# Designing a nanobody against dynein light chain roadblock

The target is dynein light chain roadblock from birds (Aves): MAEVEETLKRIQSQKGVQGIIVVNSEGIPIKSTMDNSTTIQYAGLMHSFIMKARSTVRDIDPQNDLTFLRIRSKKNEIMVAPDKDYFLIVIQNPTE

The starting nanobody, numbered sequentially rather than by an antibody scheme: QVQLQESGGGLVQAGGSLRLSCTTSGFNMRTYFLSWFRQAPGEEREFVGAIVNIIGNTDYADSVKGRFTISRDNAKNTFYLQMNSLKTEDTAVYYCAAISLIEFLRGRGPAYWGQGTQVTVSS

Predicted structure:
Amino acid sequence: MAEVEETLKRIQSQKGVQGIIVVNSEGIPIKSTMDNSTTIQYAGLMHSFIMKARSTVRDIDPQNDLTFLRIRSKKNEIMVAPDKDYFLIVIQNPTE
Amino acid sequence: QVQLQESGGGLVQAGGSLRLSCTTSGFNMRTYFLSWFRQAPGEEREFVGAIVNIIGNTDYADSVKGRFTISRDNAKNTFYLQMNSLKTEDTAVYYCAAISLIEFLRGRGPAYWGQGTQVTVSS
């Protein structure tokens, strides 16, 4: 476990990672590396967005489920992945 | 049921290459910290390297930097260790491991382990 924490610190300090947020199924942030106002903004907006994306995937194919969502913009890339009752949100500099 | 299974181990000559695979099931690999460890006879289990899957960033032990590369294929629920320029001191049982980033950040953090695959580097 100590190796995991040290590796995460090195990876989080790598150029390009802006923030990591964990959000519950109701859109409430439960852990964040960003300030409170930024965390609340991302959590609420991304929760709304991913719930619509999830329903869209299910409406197209009821046997399918969303596993990953990536939004790339001029200034950053926002990635969201659901896992059970939580969502992992990562904000990073644009890649490629 | 969370499962990890290594494959691709074997005998290889020094200077050669080998690619290990770790196939996962029972979880969304995207939200996991995915890593490789190794254990030589009579030694403690040693960190080899890791990838934070969702980001794609990697980190490696100094002893393997520049020779080993970790990658993943999320569509196949599999991640890999590409081992190049192998040395006899790389001989070990190699293990893959996965730790949920969500659970780790919540202060929980059980690691899930594979059974191991033997890599033997002969001179």

Every structure and outcome here, and so every statement about binding, comes from computational prediction rather than measurement.

1. What does T31L+I54F do, given that binder T31 touches target A81, D83 and L88 and hydrogen-bonds to D83, while binder I54 rests on target F68, M79, L88 and V90? By the score, it is far inferior to the starting design, our reference until a superior one replaces it. L31 loses the hydrogen bond and L88, F54 adds target V80 and A81, and binder N28 loses its bonds to the target backbone. The extra bulk may disturb the polar contacts of CDR1.

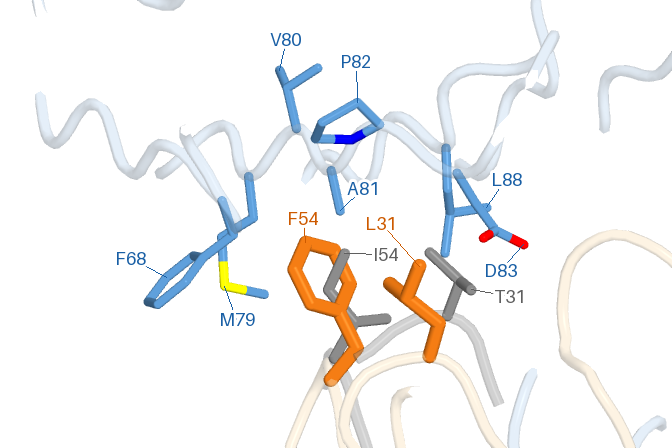
T31L+I54F, with old side chains in gray, new ones in orange, and target residues including F68, M79 and D83 in blue. Dashes in these pictures mark polar contacts in a single prediction; the text follows the consensus of the predictions, so the two can differ.

2. In CDR2, A50 grazes target T7, and N57 lies against target I11 and hydrogen-bonds to Q14. How does A50V+N57Y fare? It is far inferior by the score. V50 finds no steady partner, and Y57 touches Q14 but gives up the bond and I11. Crowding is a possible cause, though neither change is tested alone.

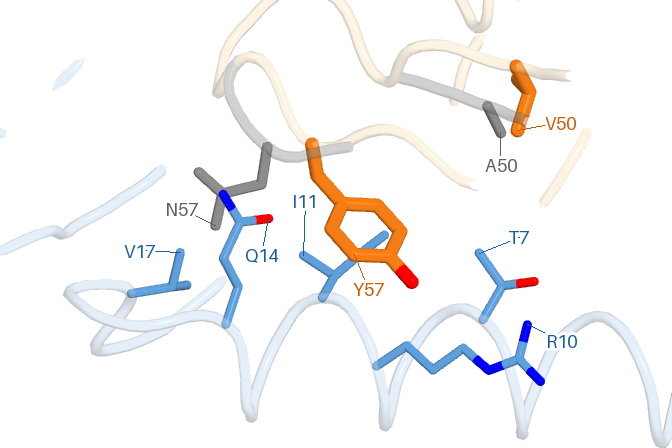
A50V+N57Y beside target T7, I11 and Q14.

3. What about T31K alone, at the threonine that meets target A81, D83 and L88? The score puts it far below the reference. No reliable pose emerges, so there are no new contacts to interpret. Lysine might seem a natural partner for target D83, but this trial and the one with leucine suggest that the site prefers something small.

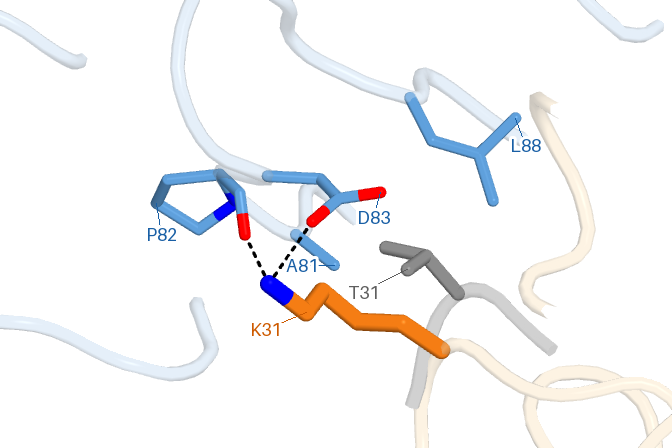
T31K with target A81, P82, D83 and L88.

4. Binder R30 touches target F68, binder F33 covers target V4, T7 and L8, and binder A50 brushes T7. What follows from R30L+F33V+A50Q? The design is inferior by the score. L30 reaches target F68 and M79, but V33 and Q50 make no steady contact, the pose shifts, and binder T31 lets go of target D83. Losing the ring at 33 plausibly removes a support against the target helix.

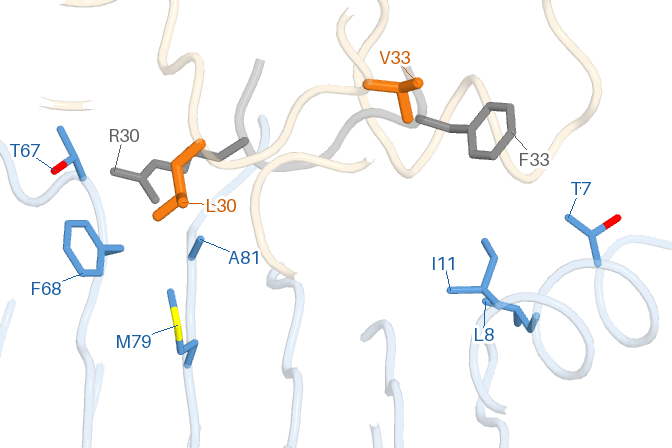
R30L and F33V with target T7, L8, F68 and M79.

5. Suppose the only change is R30F, at the CDR1 residue that leans on target F68? The score is essentially level, and the reference stays. F30 touches the same F68, suggesting that a ring and arginine's long side chain serve about equally here.

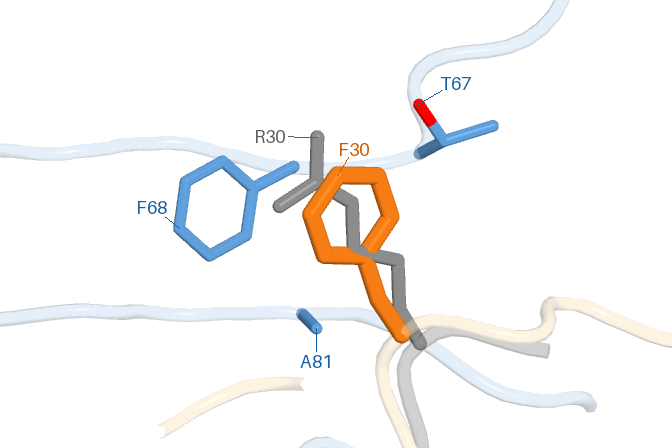
R30F next to target T67, F68 and A81.

6. In CDR3, L105 sits against V22 and K31 on the target's strands. What does L105Y bring? It is superior by the score and becomes the reference. Y105 keeps both partners, adds target I20 and hydrogen-bonds to target Q12. Tyrosine probably suits this spot because its ring covers nonpolar strand surface while its hydroxyl reaches a polar side chain on the helix.

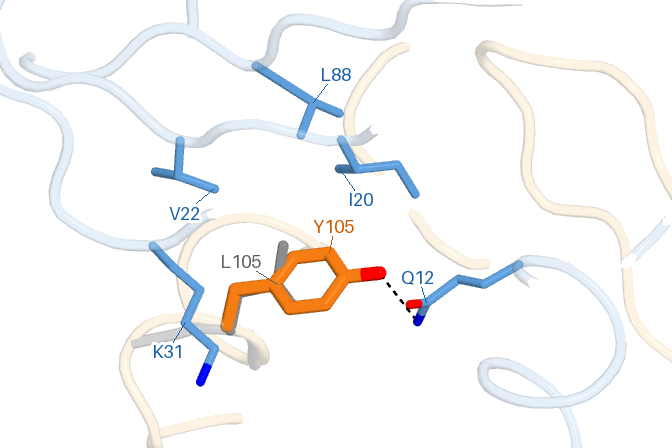
L105Y among target Q12, I20, V22 and K31.

7. What happens with N57F, which replaces the asparagine touching target I11 and bonded to Q14? The two designs are comparable by the score, so the change is not kept. F57 contacts both residues without the hydrogen bond, and the backbone of binder T58 also loses its bond to Q14. Packing by the ring may offset these polar losses.

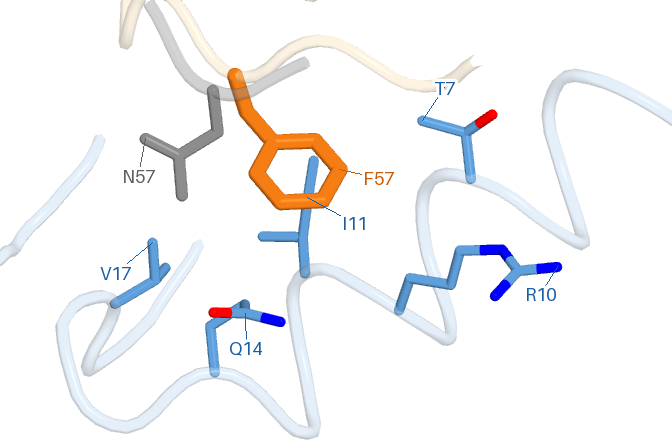
N57F facing target R10, I11 and Q14.

8. Neither G56 in CDR2 nor G109 in CDR3 has a steady target contact, so what comes of G56D+G109S? The pair proves superior by the score, and both are carried forward. D56 lightly touches target K15, S109 meets target M1, and neighbouring contacts rearrange, with binder V52 gaining target L8. Replacing glycines may steady the loops, and an acid suits a nearby lysine, but the credit cannot be divided.

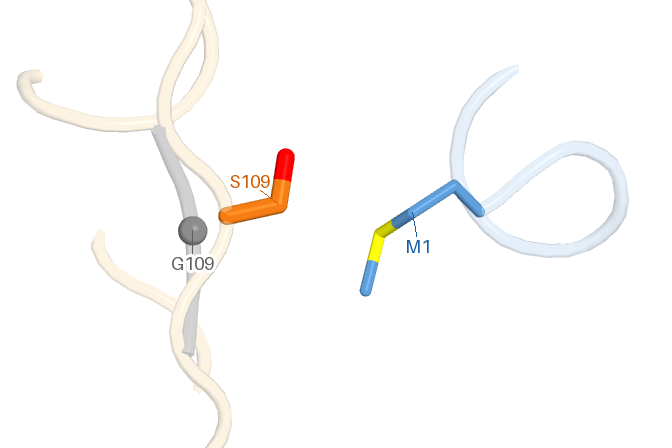
G109S with target M1.

9. Binder R30 now touches target F68 while lying near the like charge of target R70. Binder F33 covers target V4, T7 and L8, and binder Y105 engages target Q12, I20, V22 and K31. Where does R30N+F33L+Y105L land? By the score, it is inferior. N30 keeps F68, L33 loses T7, and L105 retains only V22. The smaller side chains at 33 and 105 probably leave useful surface uncovered.

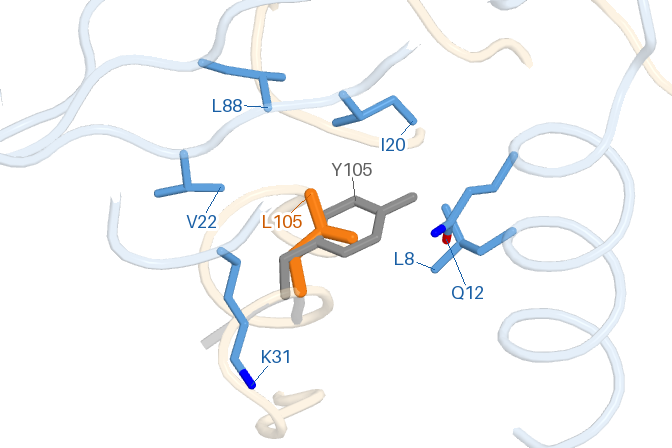
Y105L with target Q12, I20, V22 and K31.

10. Binder N28 hydrogen-bonds to the backbone of target T67 and P82 and touches D83. What if it changes along with the tyrosine bonded to target Q12, in N28S+Y105I? The result is far inferior by the score. S28 only skims P82 and D83, while I105 keeps target I20, V22 and K31 but cannot bond to Q12. Hydrogen bonds lost at both sites are a likely explanation.

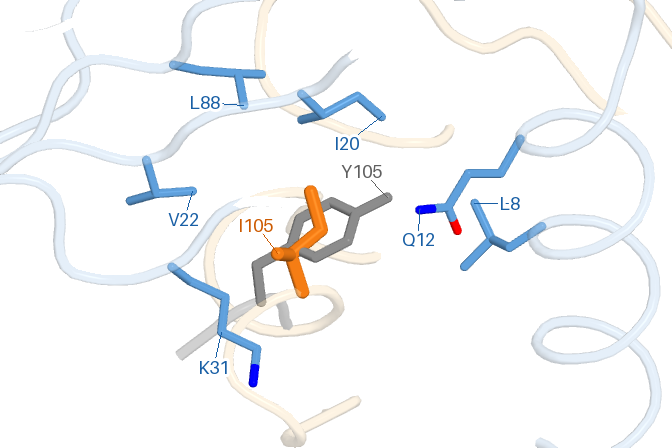
Y105I amid target Q12, I20, V22 and K31.

11. How does Y105L+S109D compare, altering that same tyrosine and the serine resting on target M1? It is inferior to the reference by the score. L105 again holds only target V22, and D109 hardly reaches M1. Thinner contact at either position could account for the drop.

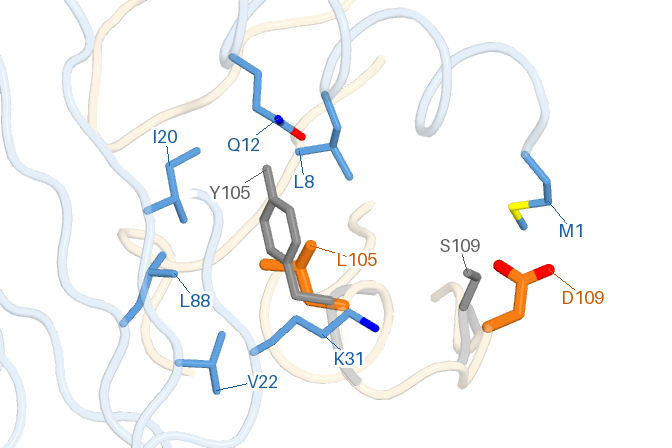
Y105L+S109D with target M1, Q12, I20 and V22.

12. In CDR2, V52 nestles against target L8 and I11. What is the effect of V52E+Y105L, which also replaces the partner of target Q12? By the score, this design is far inferior. E52 keeps only I11, and L105 only target V22. The fall exceeds those of the other trials containing Y105L, which hints at a cost for placing a charge against the helix's nonpolar face.

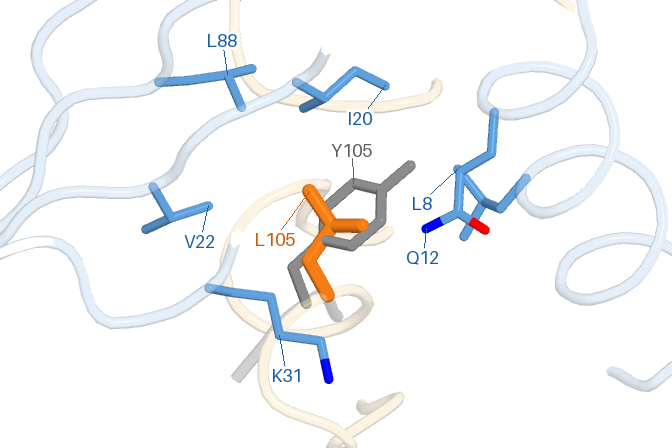
Y105L near target L8, Q12, I20 and V22.

13. Binder D56 just reaches target K15, while binder D59 touches target T7 and I11 and forms a salt bridge with R10. What should we expect from D56Y+D59L? It comes out far inferior by the score. Y56 has no steady contact, and L59 touches only T7. Removing both acids probably spoils the charge match with this basic stretch of the helix.

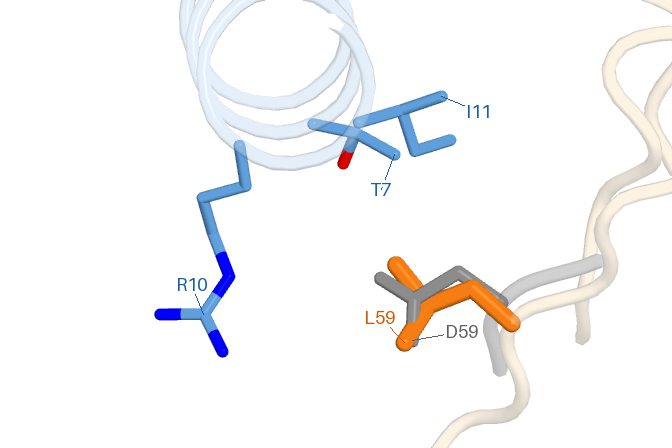
D59L opposite target T7, R10 and I11.

14. Binder R30 sits by target F68 and R70, binder R106 touches target I30 and hydrogen-bonds to Y86, and binder A111 has no steady partner. What does R30F+R106L+A111R yield? A design superior by the score, which becomes the reference. F30 lies on target T67 and F68, L106 keeps I30 and Y86 without the bond, and R111 forms a salt bridge with target E3. The new bridge and relief of repulsion near R70 may both help, although R30F alone was neutral on the starting design.

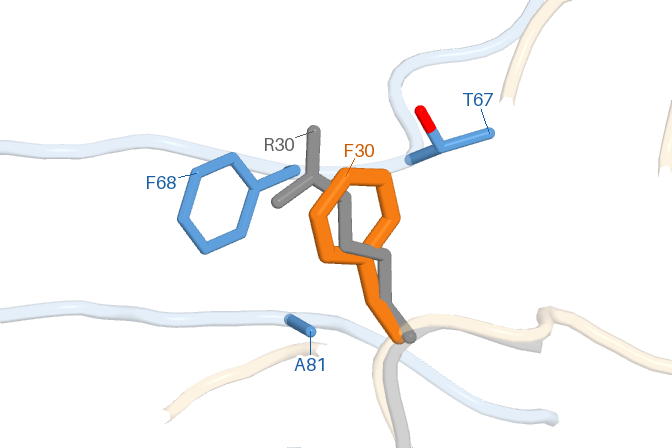
R30F alongside target T67, F68 and A81.

15. Binder N57 now touches target I11 and K15, bonding to the I11 backbone and to Q14. Binder F104 covers target V4, E5 and L8, and binder L106 meets target I30 and Y86. What of N57K+F104Y+L106R? The score marks it as inferior. K57 keeps only its packing against I11, Y104 loses E5, and R106 regains the bond to Y86. The losses at 57 and 104 seem to outweigh that recovery.

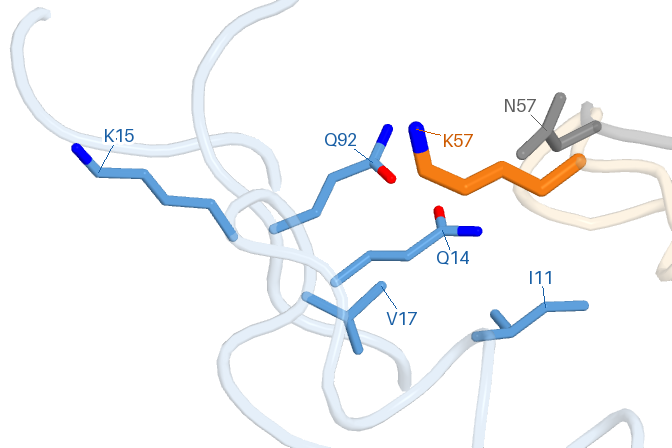
N57K with target I11, Q14, K15 and V17.

16. And N57R by itself, at the asparagine engaging target I11, Q14 and K15? It is far inferior by the score. R57 still touches I11 and bonds to Q14, and its backbone partner becomes K15. However, binder I55 loses target K15 and V17, and binder D56 loses its backbone bond to K15. A long, positive side chain near that lysine may unsettle CDR2, which would also fit the result with K57 and the earlier tolerance of uncharged F57.

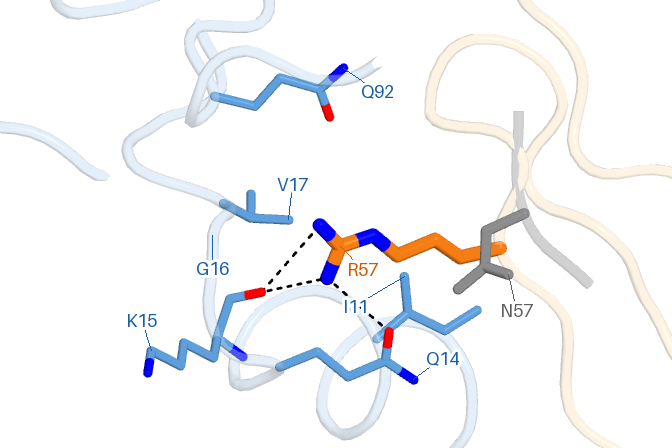
N57R beside target I11, Q14, K15 and V17.

17. Binder D56 bonds through its backbone to target K15, binder D59 pairs with target R10, and binder F104 spans target V4, E5 and L8. How does D56W+D59V+F104L turn out? By the score it is far inferior, and the reference stands. W56 only brushes target K15 and R70, V59 touches target T7 and I11 with no salt bridge, and L104 keeps just L8. Binder N57 also loses its hydrogen bonds. As in trial 13, removing the acids is a likely cause, perhaps compounded by the missing ring at 104.

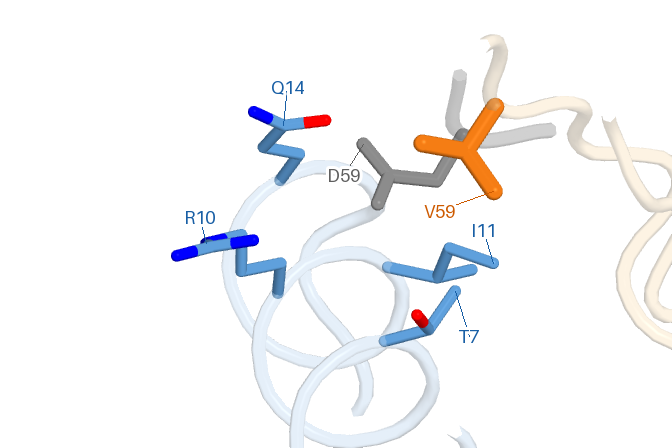
D59V with target T7, R10, I11 and Q14.

The best design is that of trial 14, which carries R30F+G56D+L105Y+R106L+G109S+A111R and is far superior to the start by the score.

Its sequence is: QVQLQESGGGLVQAGGSLRLSCTTSGFNMFTYFLSWFRQAPGEEREFVGAIVNIIDNTDYADSVKGRFTISRDNAKNTFYLQMNSLKTEDTAVYYCAAISLIEFYLGRSPRYWGQGTQVTVSS

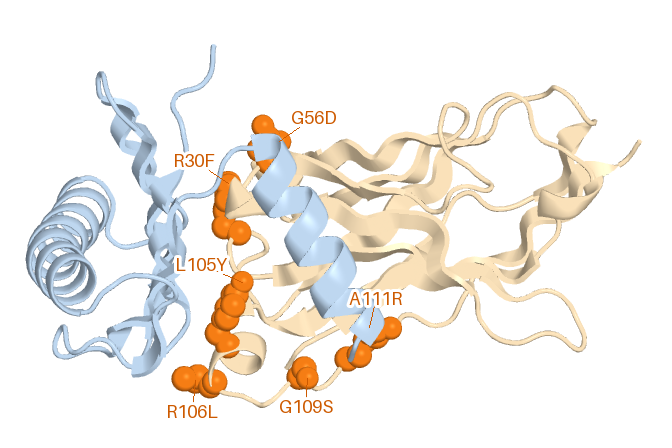
The final complex, with the target in pale blue, the binder in pale orange and side chains that differ from the start as orange spheres.

What, then, does this target want from a binder? In the confidently predicted final interface, the core is nonpolar. Binder F33, V52, I55, L101 and F104 cover the helix face bearing target V4, T7, L8 and I11. Binder I54 and I102 lie on the strands around target L88, with binder L106 against target I30 and Y86. At binder position 105 the predictions favor tyrosine, which combines packing with a hydrogen bond to target Q12.

Around that core they favor compact polar residues: binder N28 for the backbone of target T67 and P82, binder T31 for target D83, and binder N57 for target I11 and Q14. They also favor matched charges, with binder D59 at target R10, binder D56 near target K15 and binder R111 at target E3, along with binder S109 against target M1, though this evidence comes from combined changes. Binder position 30 accepts phenylalanine against target F68.

The predictions argue against larger side chains at binder position 31 and a positive charge at 57. Less certainly, because these changes came with others, they argue against a charge at 52, shortening N28, removing the acids at 56 and 59, and trading the rings at 33, 104 and 105 for smaller aliphatic side chains.